A nanobody against an M67 family metallopeptidase

A tryptophan sits in a surface loop of our target, an M67 family metallopeptidase from Gemmatimonadota. Beside it lie a proline, more aromatic rings and a helix bearing charges of both signs. What should a nanobody offer such a surface? Every structure and outcome here is computed, not measured.

The target: MRIPASAFELIRGETERAYPHECCGALLGRLRDGAAREVVRVVPLANARASERERRYLIEPGTIRALDEQARADGLEILGFYHSHPEHAPLPSAFDGEHAWPWYTYLIVAVRNGVAGEARAWVLAGDRTRFQAEELVILQEAT

The starting nanobody: EVQLVESGGGLVQAGGSLRLSCVASGITDGLYNAAWYRQPPGNERDWVATIIFQRKQYADSVKGRFTVSRDNAKNTLYLQMNSLEPEDTATYYCWDRERKIWGQGTLVTVSS

Each trial alters the best design so far, which we call the parent.

With methionine in place of Asn33, in CDR1, does the binder become less sticky toward the target? No, it is predicted to be about equally sticky. Asparagine only grazes the target's Trp101, whereas methionine lies against both Trp101 and Ile64. But the binder's Phe53 loses touch with Trp101, so gains and losses may cancel. The parent stays.

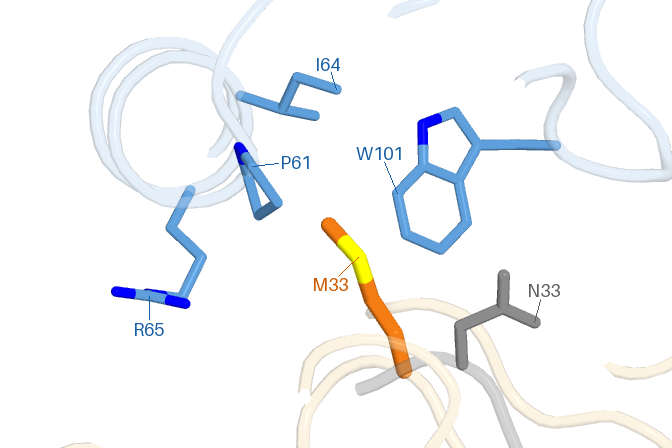
Methionine (orange) in place of Asn33 (gray), with target residues Pro61, Ile64, Arg65 and Trp101 in blue. Here and below, any dashes link polar atoms that lie close in one sampled model; the text goes by what most predictions agree on, which may be fewer bonds.

How does methionine in place of Arg97, in CDR3, alter the way the binder recognises the target? Predicted recognition improves greatly. Arginine forms a salt bridge with the target's Glu98 but sits against the like charge of its Arg128. Methionine instead settles on the target's Trp101 and Pro102. Easing repulsion and covering nonpolar rings probably outweigh the lost bridge. We keep this change.

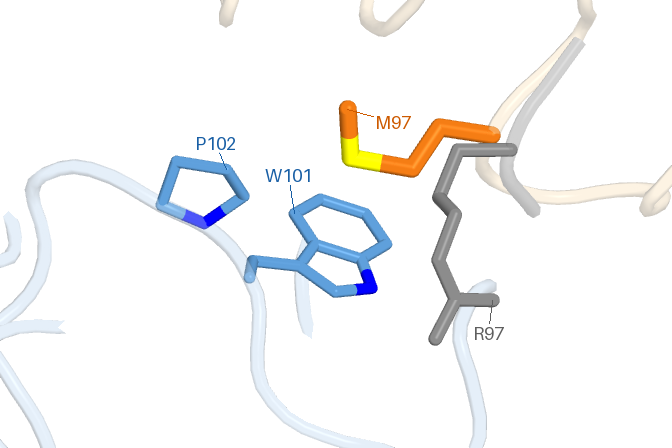
Methionine in place of Arg97 near target Trp101 and Pro102, with the old binder laid onto the new pose.

Would glutamine in place of the binder's own Glu98 help or hurt the interaction? It is predicted to hurt. This CDR3 glutamate pairs with the target's Arg65 and touches Pro61 and Trp101, while glutamine keeps only Pro61. The two are similar in size, which suggests that the charge matters. Glutamate stays.

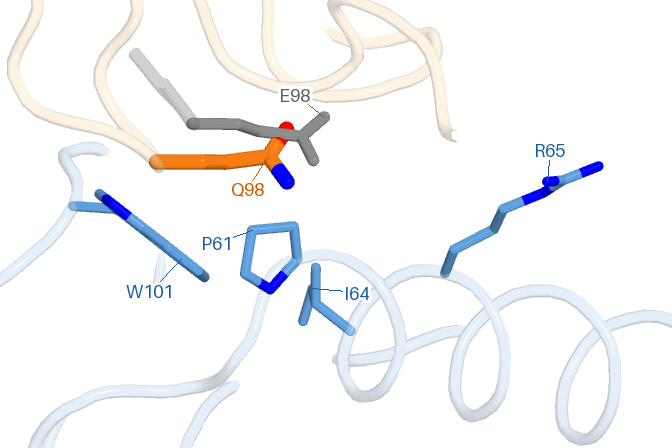
Glutamine in place of Glu98, with target Pro61, Ile64, Arg65 and Trp101.

How is the thermodynamic favourability of binding affected by lysine in place of Tyr32, arginine in place of Thr50, leucine in place of Phe53 and asparagine in place of Gln54? It is predicted to fall sharply. In the parent, these CDR1 and CDR2 positions meet the target's Ile64, Arg65, Asp68 and Glu77, and brush Gly126. The variant cannot be placed reliably. Lysine might repel Arg65, but we cannot single out one change, and none is kept.

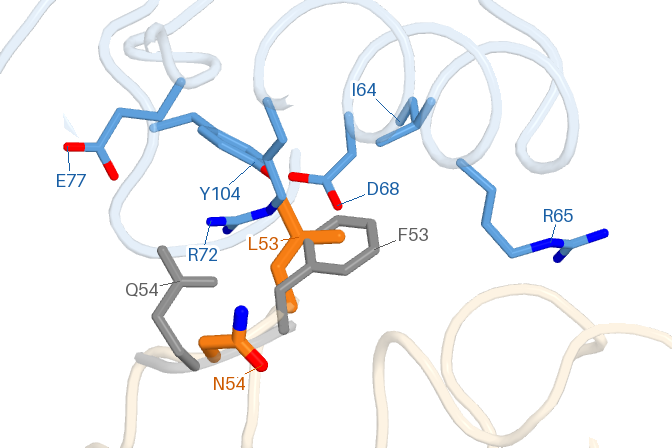
Leucine in place of Phe53 and asparagine in place of Gln54, laid onto the parent's pose near target Arg65, Asp68, Arg72 and Glu77.

Does histidine in place of Arg55, in CDR2, affect how the binder binds? It seems to: predicted binding improves. Arginine makes a salt bridge to the target's Glu77 and a hydrogen bond to the Ile78 backbone, but lies close to the positive Arg72. Histidine hydrogen-bonds to Glu77 and still rests on the target's Trp103. Being mostly neutral, it plausibly escapes the repulsion. It joins the parent.

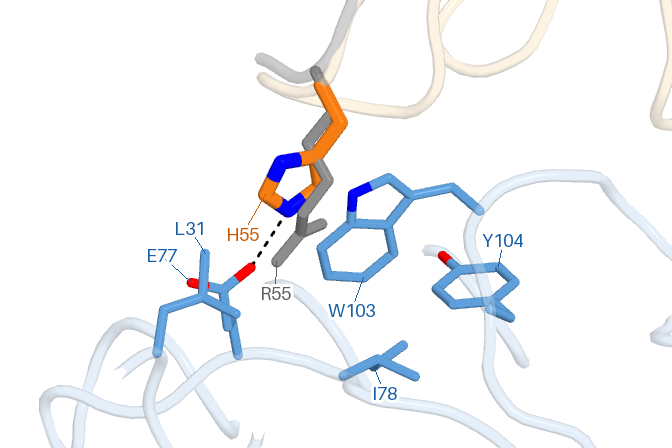
Histidine in place of Arg55, with target Glu77, Ile78, Trp103 and Tyr104.

What is the predicted effect on binding of aspartate in place of Tyr32? Neutral. Tyrosine leans on the target's Arg65, and aspartate forms a salt bridge with it instead. Meanwhile, the binder's Phe53 lets go of Arg65, and its Trp95 leaves the target's Arg128. It looks like an even trade, and the parent stands.

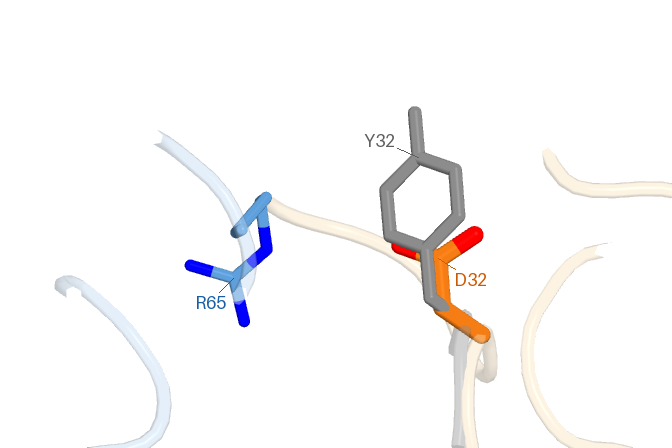
Aspartate in place of Tyr32, beside target Arg65.

With methionine in place of Ile52, in CDR2, does the binder become less sticky? Yes, it is modelled as less sticky. Both side chains touch the target's Trp101, Pro102 and Tyr104, so the contacts do not explain the loss. Perhaps a flexible chain costs more to hold still than a branched one. We retain isoleucine.

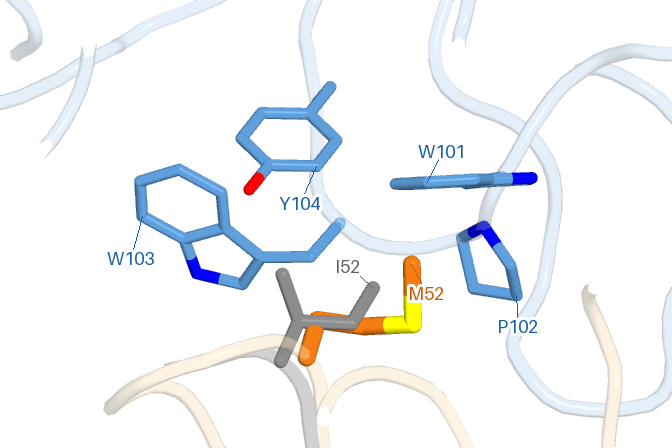
Methionine in place of Ile52, with target Trp101, Pro102, Trp103 and Tyr104.

How does leucine in place of His55 alter recognition? It is predicted to worsen greatly, and no dependable binding arrangement emerges. Histidine offers a ring to the target's Trp103 and a hydrogen bond to its Glu77. Leucine has neither, so a purely greasy side chain may be a poor match here. Histidine remains.

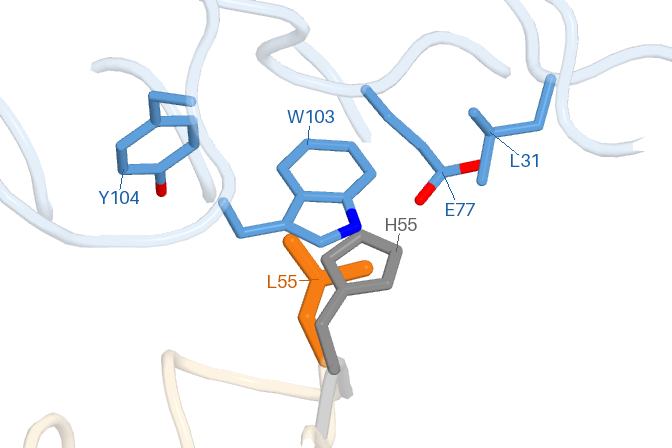
Leucine in place of His55, with target Glu77, Trp103 and Tyr104.

Would tyrosine in place of Phe53 help or hurt? The prediction is that it hurts. Phenylalanine lies along the target's helix at Ile64, Arg65 and Asp68. Tyrosine adds a hydrogen bond to the Arg65 backbone but loses Ile64, and the new bond apparently fails to pay for accommodating the hydroxyl. We drop the change.

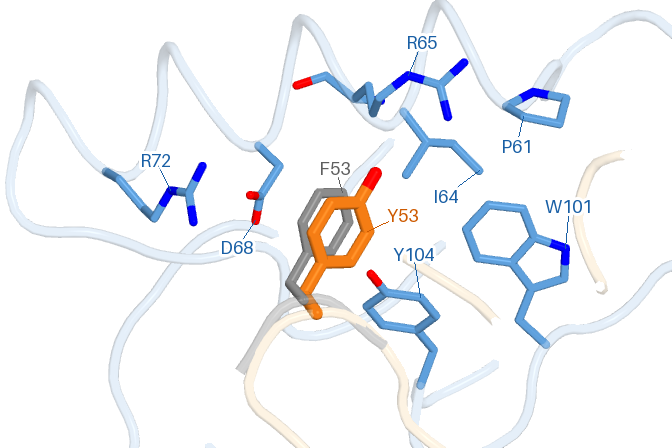
Tyrosine in place of Phe53, with target Ile64, Arg65, Asp68 and Trp101.

What happens to the favourability of binding with leucine alone in place of Phe53? The computed favourability goes down. Leucine keeps the target's Asp68 and reaches Trp101, but gives up Ile64 and Arg65. The binder's Gln54 also loses its hydrogen bond to the target's Glu77. Thinner coverage of the helix may be the cost in this parent, which stays as it is.

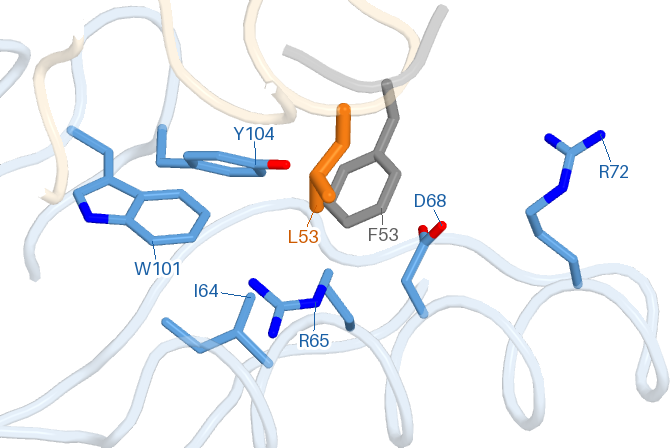
Leucine in place of Phe53, with target Ile64, Arg65, Asp68 and Trp101.

Can you tell me whether tyrosine in place of Trp95, in CDR3, affects predicted binding? It doesn't appear to. Tryptophan rests against the target's Arg128, whereas tyrosine finds no lasting partner, and the binder's Met97 slips off the target's Pro102. Those contacts seem dispensable here, but with nothing gained, tryptophan stays.

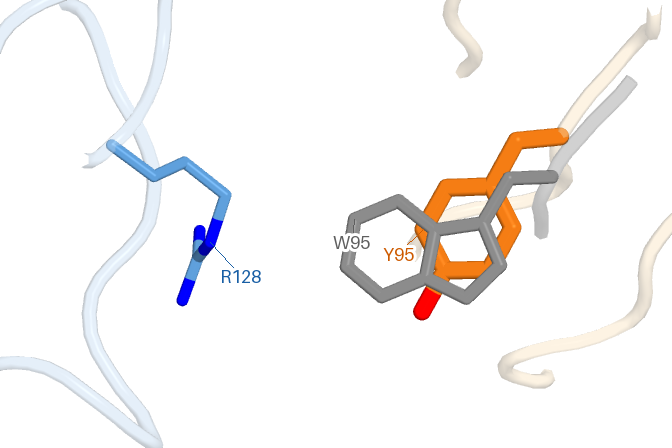
Tyrosine in place of Trp95, beside target Arg128.

What is the expected effect on binding of alanine in place of Asn33? Positive. Both residues touch the target's Trp101, so the contacts alone give no reason. A methyl group may simply sit more comfortably against that ring than an amide that must shed water. Alanine is carried forward.

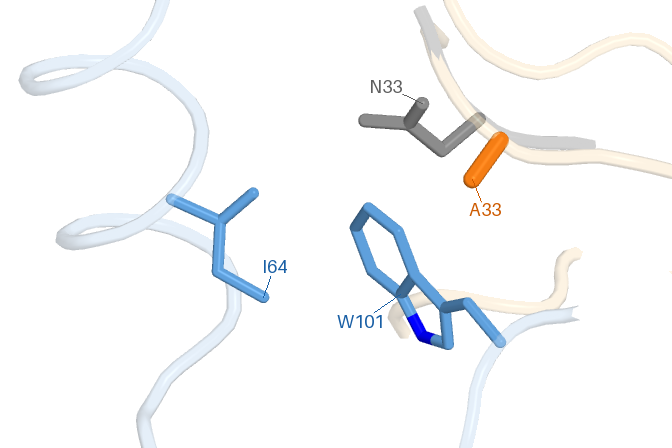
Alanine in place of Asn33, with target Ile64 and Trp101.

With aspartate in place of Tyr32, valine in place of Ile52, leucine in place of Phe53 and aspartate in place of Glu98, does the binder become less sticky? No, it is predicted to become stickier. The binder's Asp32 forms a salt bridge with the target's Arg65, a role its Asp29 and Glu98 play in the parent. Its Asp98 now hydrogen-bonds to the target's Trp101, which Asp32 and Leu53 also newly touch, while Val52 keeps isoleucine's partners. The binder's Gln54 and His55 lose their hydrogen bonds to the target's Glu77.

Recall that, in an earlier parent, Asp32 alone is neutral and Leu53 alone hurts. The side chains may fit around Trp101 better as a group, though no single change can take the credit. All four are kept.

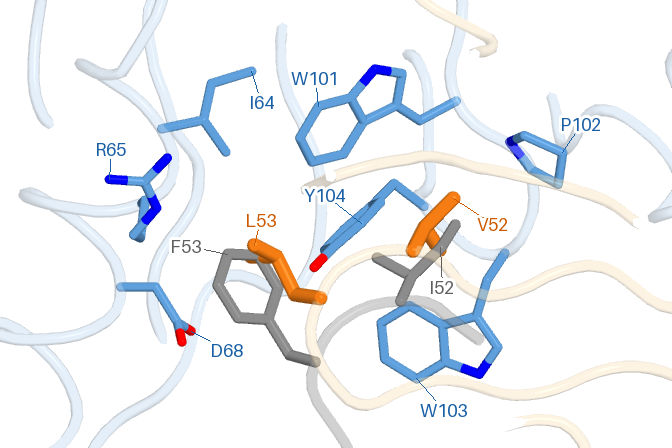
Leucine in place of Phe53 and valine in place of Ile52, with target Arg65, Asp68, Trp101, Pro102 and Tyr104.

How is recognition altered by glutamine in place of Asp32, leucine in place of Thr50, tyrosine in place of Leu53 and leucine in place of Asp98? Modelled recognition becomes far worse. On the target side, the salt bridge to Arg65 disappears, as do hydrogen bonds to Trp101 and from position 50 of the binder to the Gly126 backbone. Tyrosine bonds to the backbone of the target's Pro61 but leaves Trp101, as does the binder's Met97. Losing well-matched polar partners is a plausible cause, though we cannot apportion it. The parent holds.

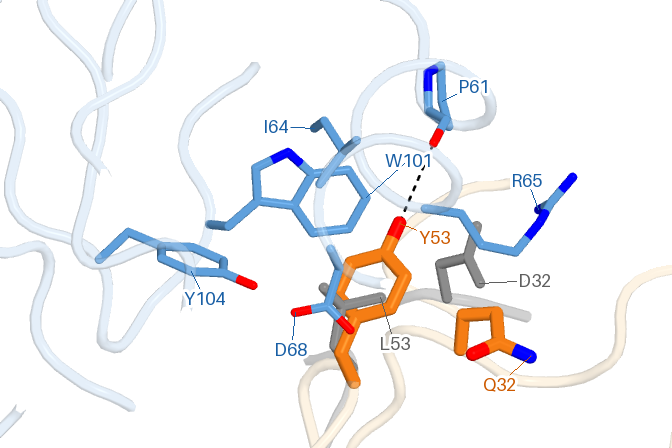
Tyrosine in place of Leu53 and glutamine in place of Asp32, with target Pro61, Ile64, Arg65 and Trp101.

Would glycine in place of Leu53 help or hurt the interaction? It is predicted to hurt badly. Leucine spans the target's Arg65, Asp68 and Trp101, while glycine hardly reaches Arg65. The binder shifts, its His55 parting from the target's Tyr104 and its Met97 from Arg128. Bulk here probably helps seat the whole interface, and leucine stays.

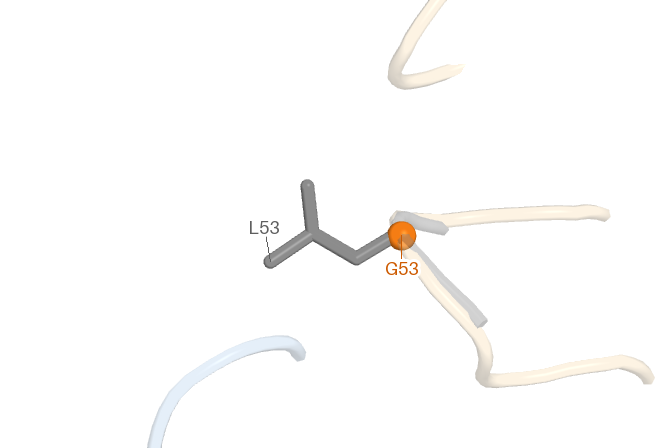
Glycine in place of Leu53, with the old binder laid onto the new pose.

The best design overall therefore carries Asp32, Ala33, Val52, Leu53, His55, Met97 and Asp98. It is predicted to bind far better than the starting nanobody, with a confidently modelled interface.

Its sequence: EVQLVESGGGLVQAGGSLRLSCVASGITDGLDAAAWYRQPPGNERDWVATIVLQHKQYADSVKGRFTVSRDNAKNTLYLQMNSLEPEDTATYYCWDMDRKIWGQGTLVTVSS

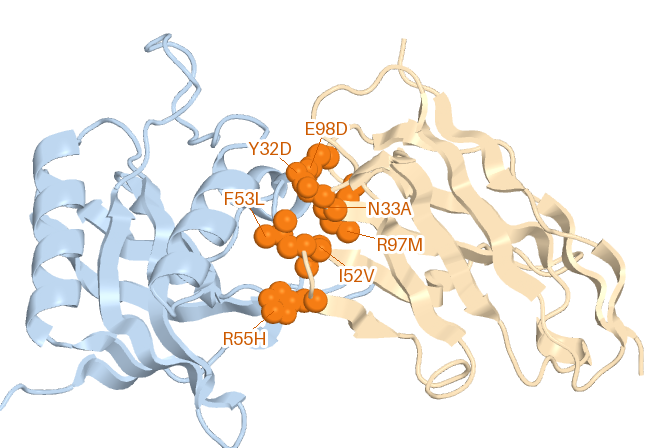
The final complex, with the target pale blue, the binder pale orange and the side chains that differ from the start as orange spheres.

So what does this target want? The predictions favour surrounding its Trp101 and Pro102 with nonpolar binder side chains: alanine at 33, a branched residue at 52 and, above all, methionine at 97. They favour an acid within reach of the target's Arg65, from binder position 98 or 32, and the best design has aspartate at both. Binder position 53 needs hydrophobic bulk against the helix, either phenylalanine or, with its companion changes, leucine. Position 55 does best with histidine beside the target's Trp103, while the framework's Trp47 contacts the target's Gly126 and Asp127 in both the starting and final designs.

The predictions discourage binder arginines next to the target's Arg72 or Arg128, methionine at 52, tyrosine or glycine at 53, and leucine at 55. They also favour judging neighbours together, since a change that hurts alone can belong to a better combination.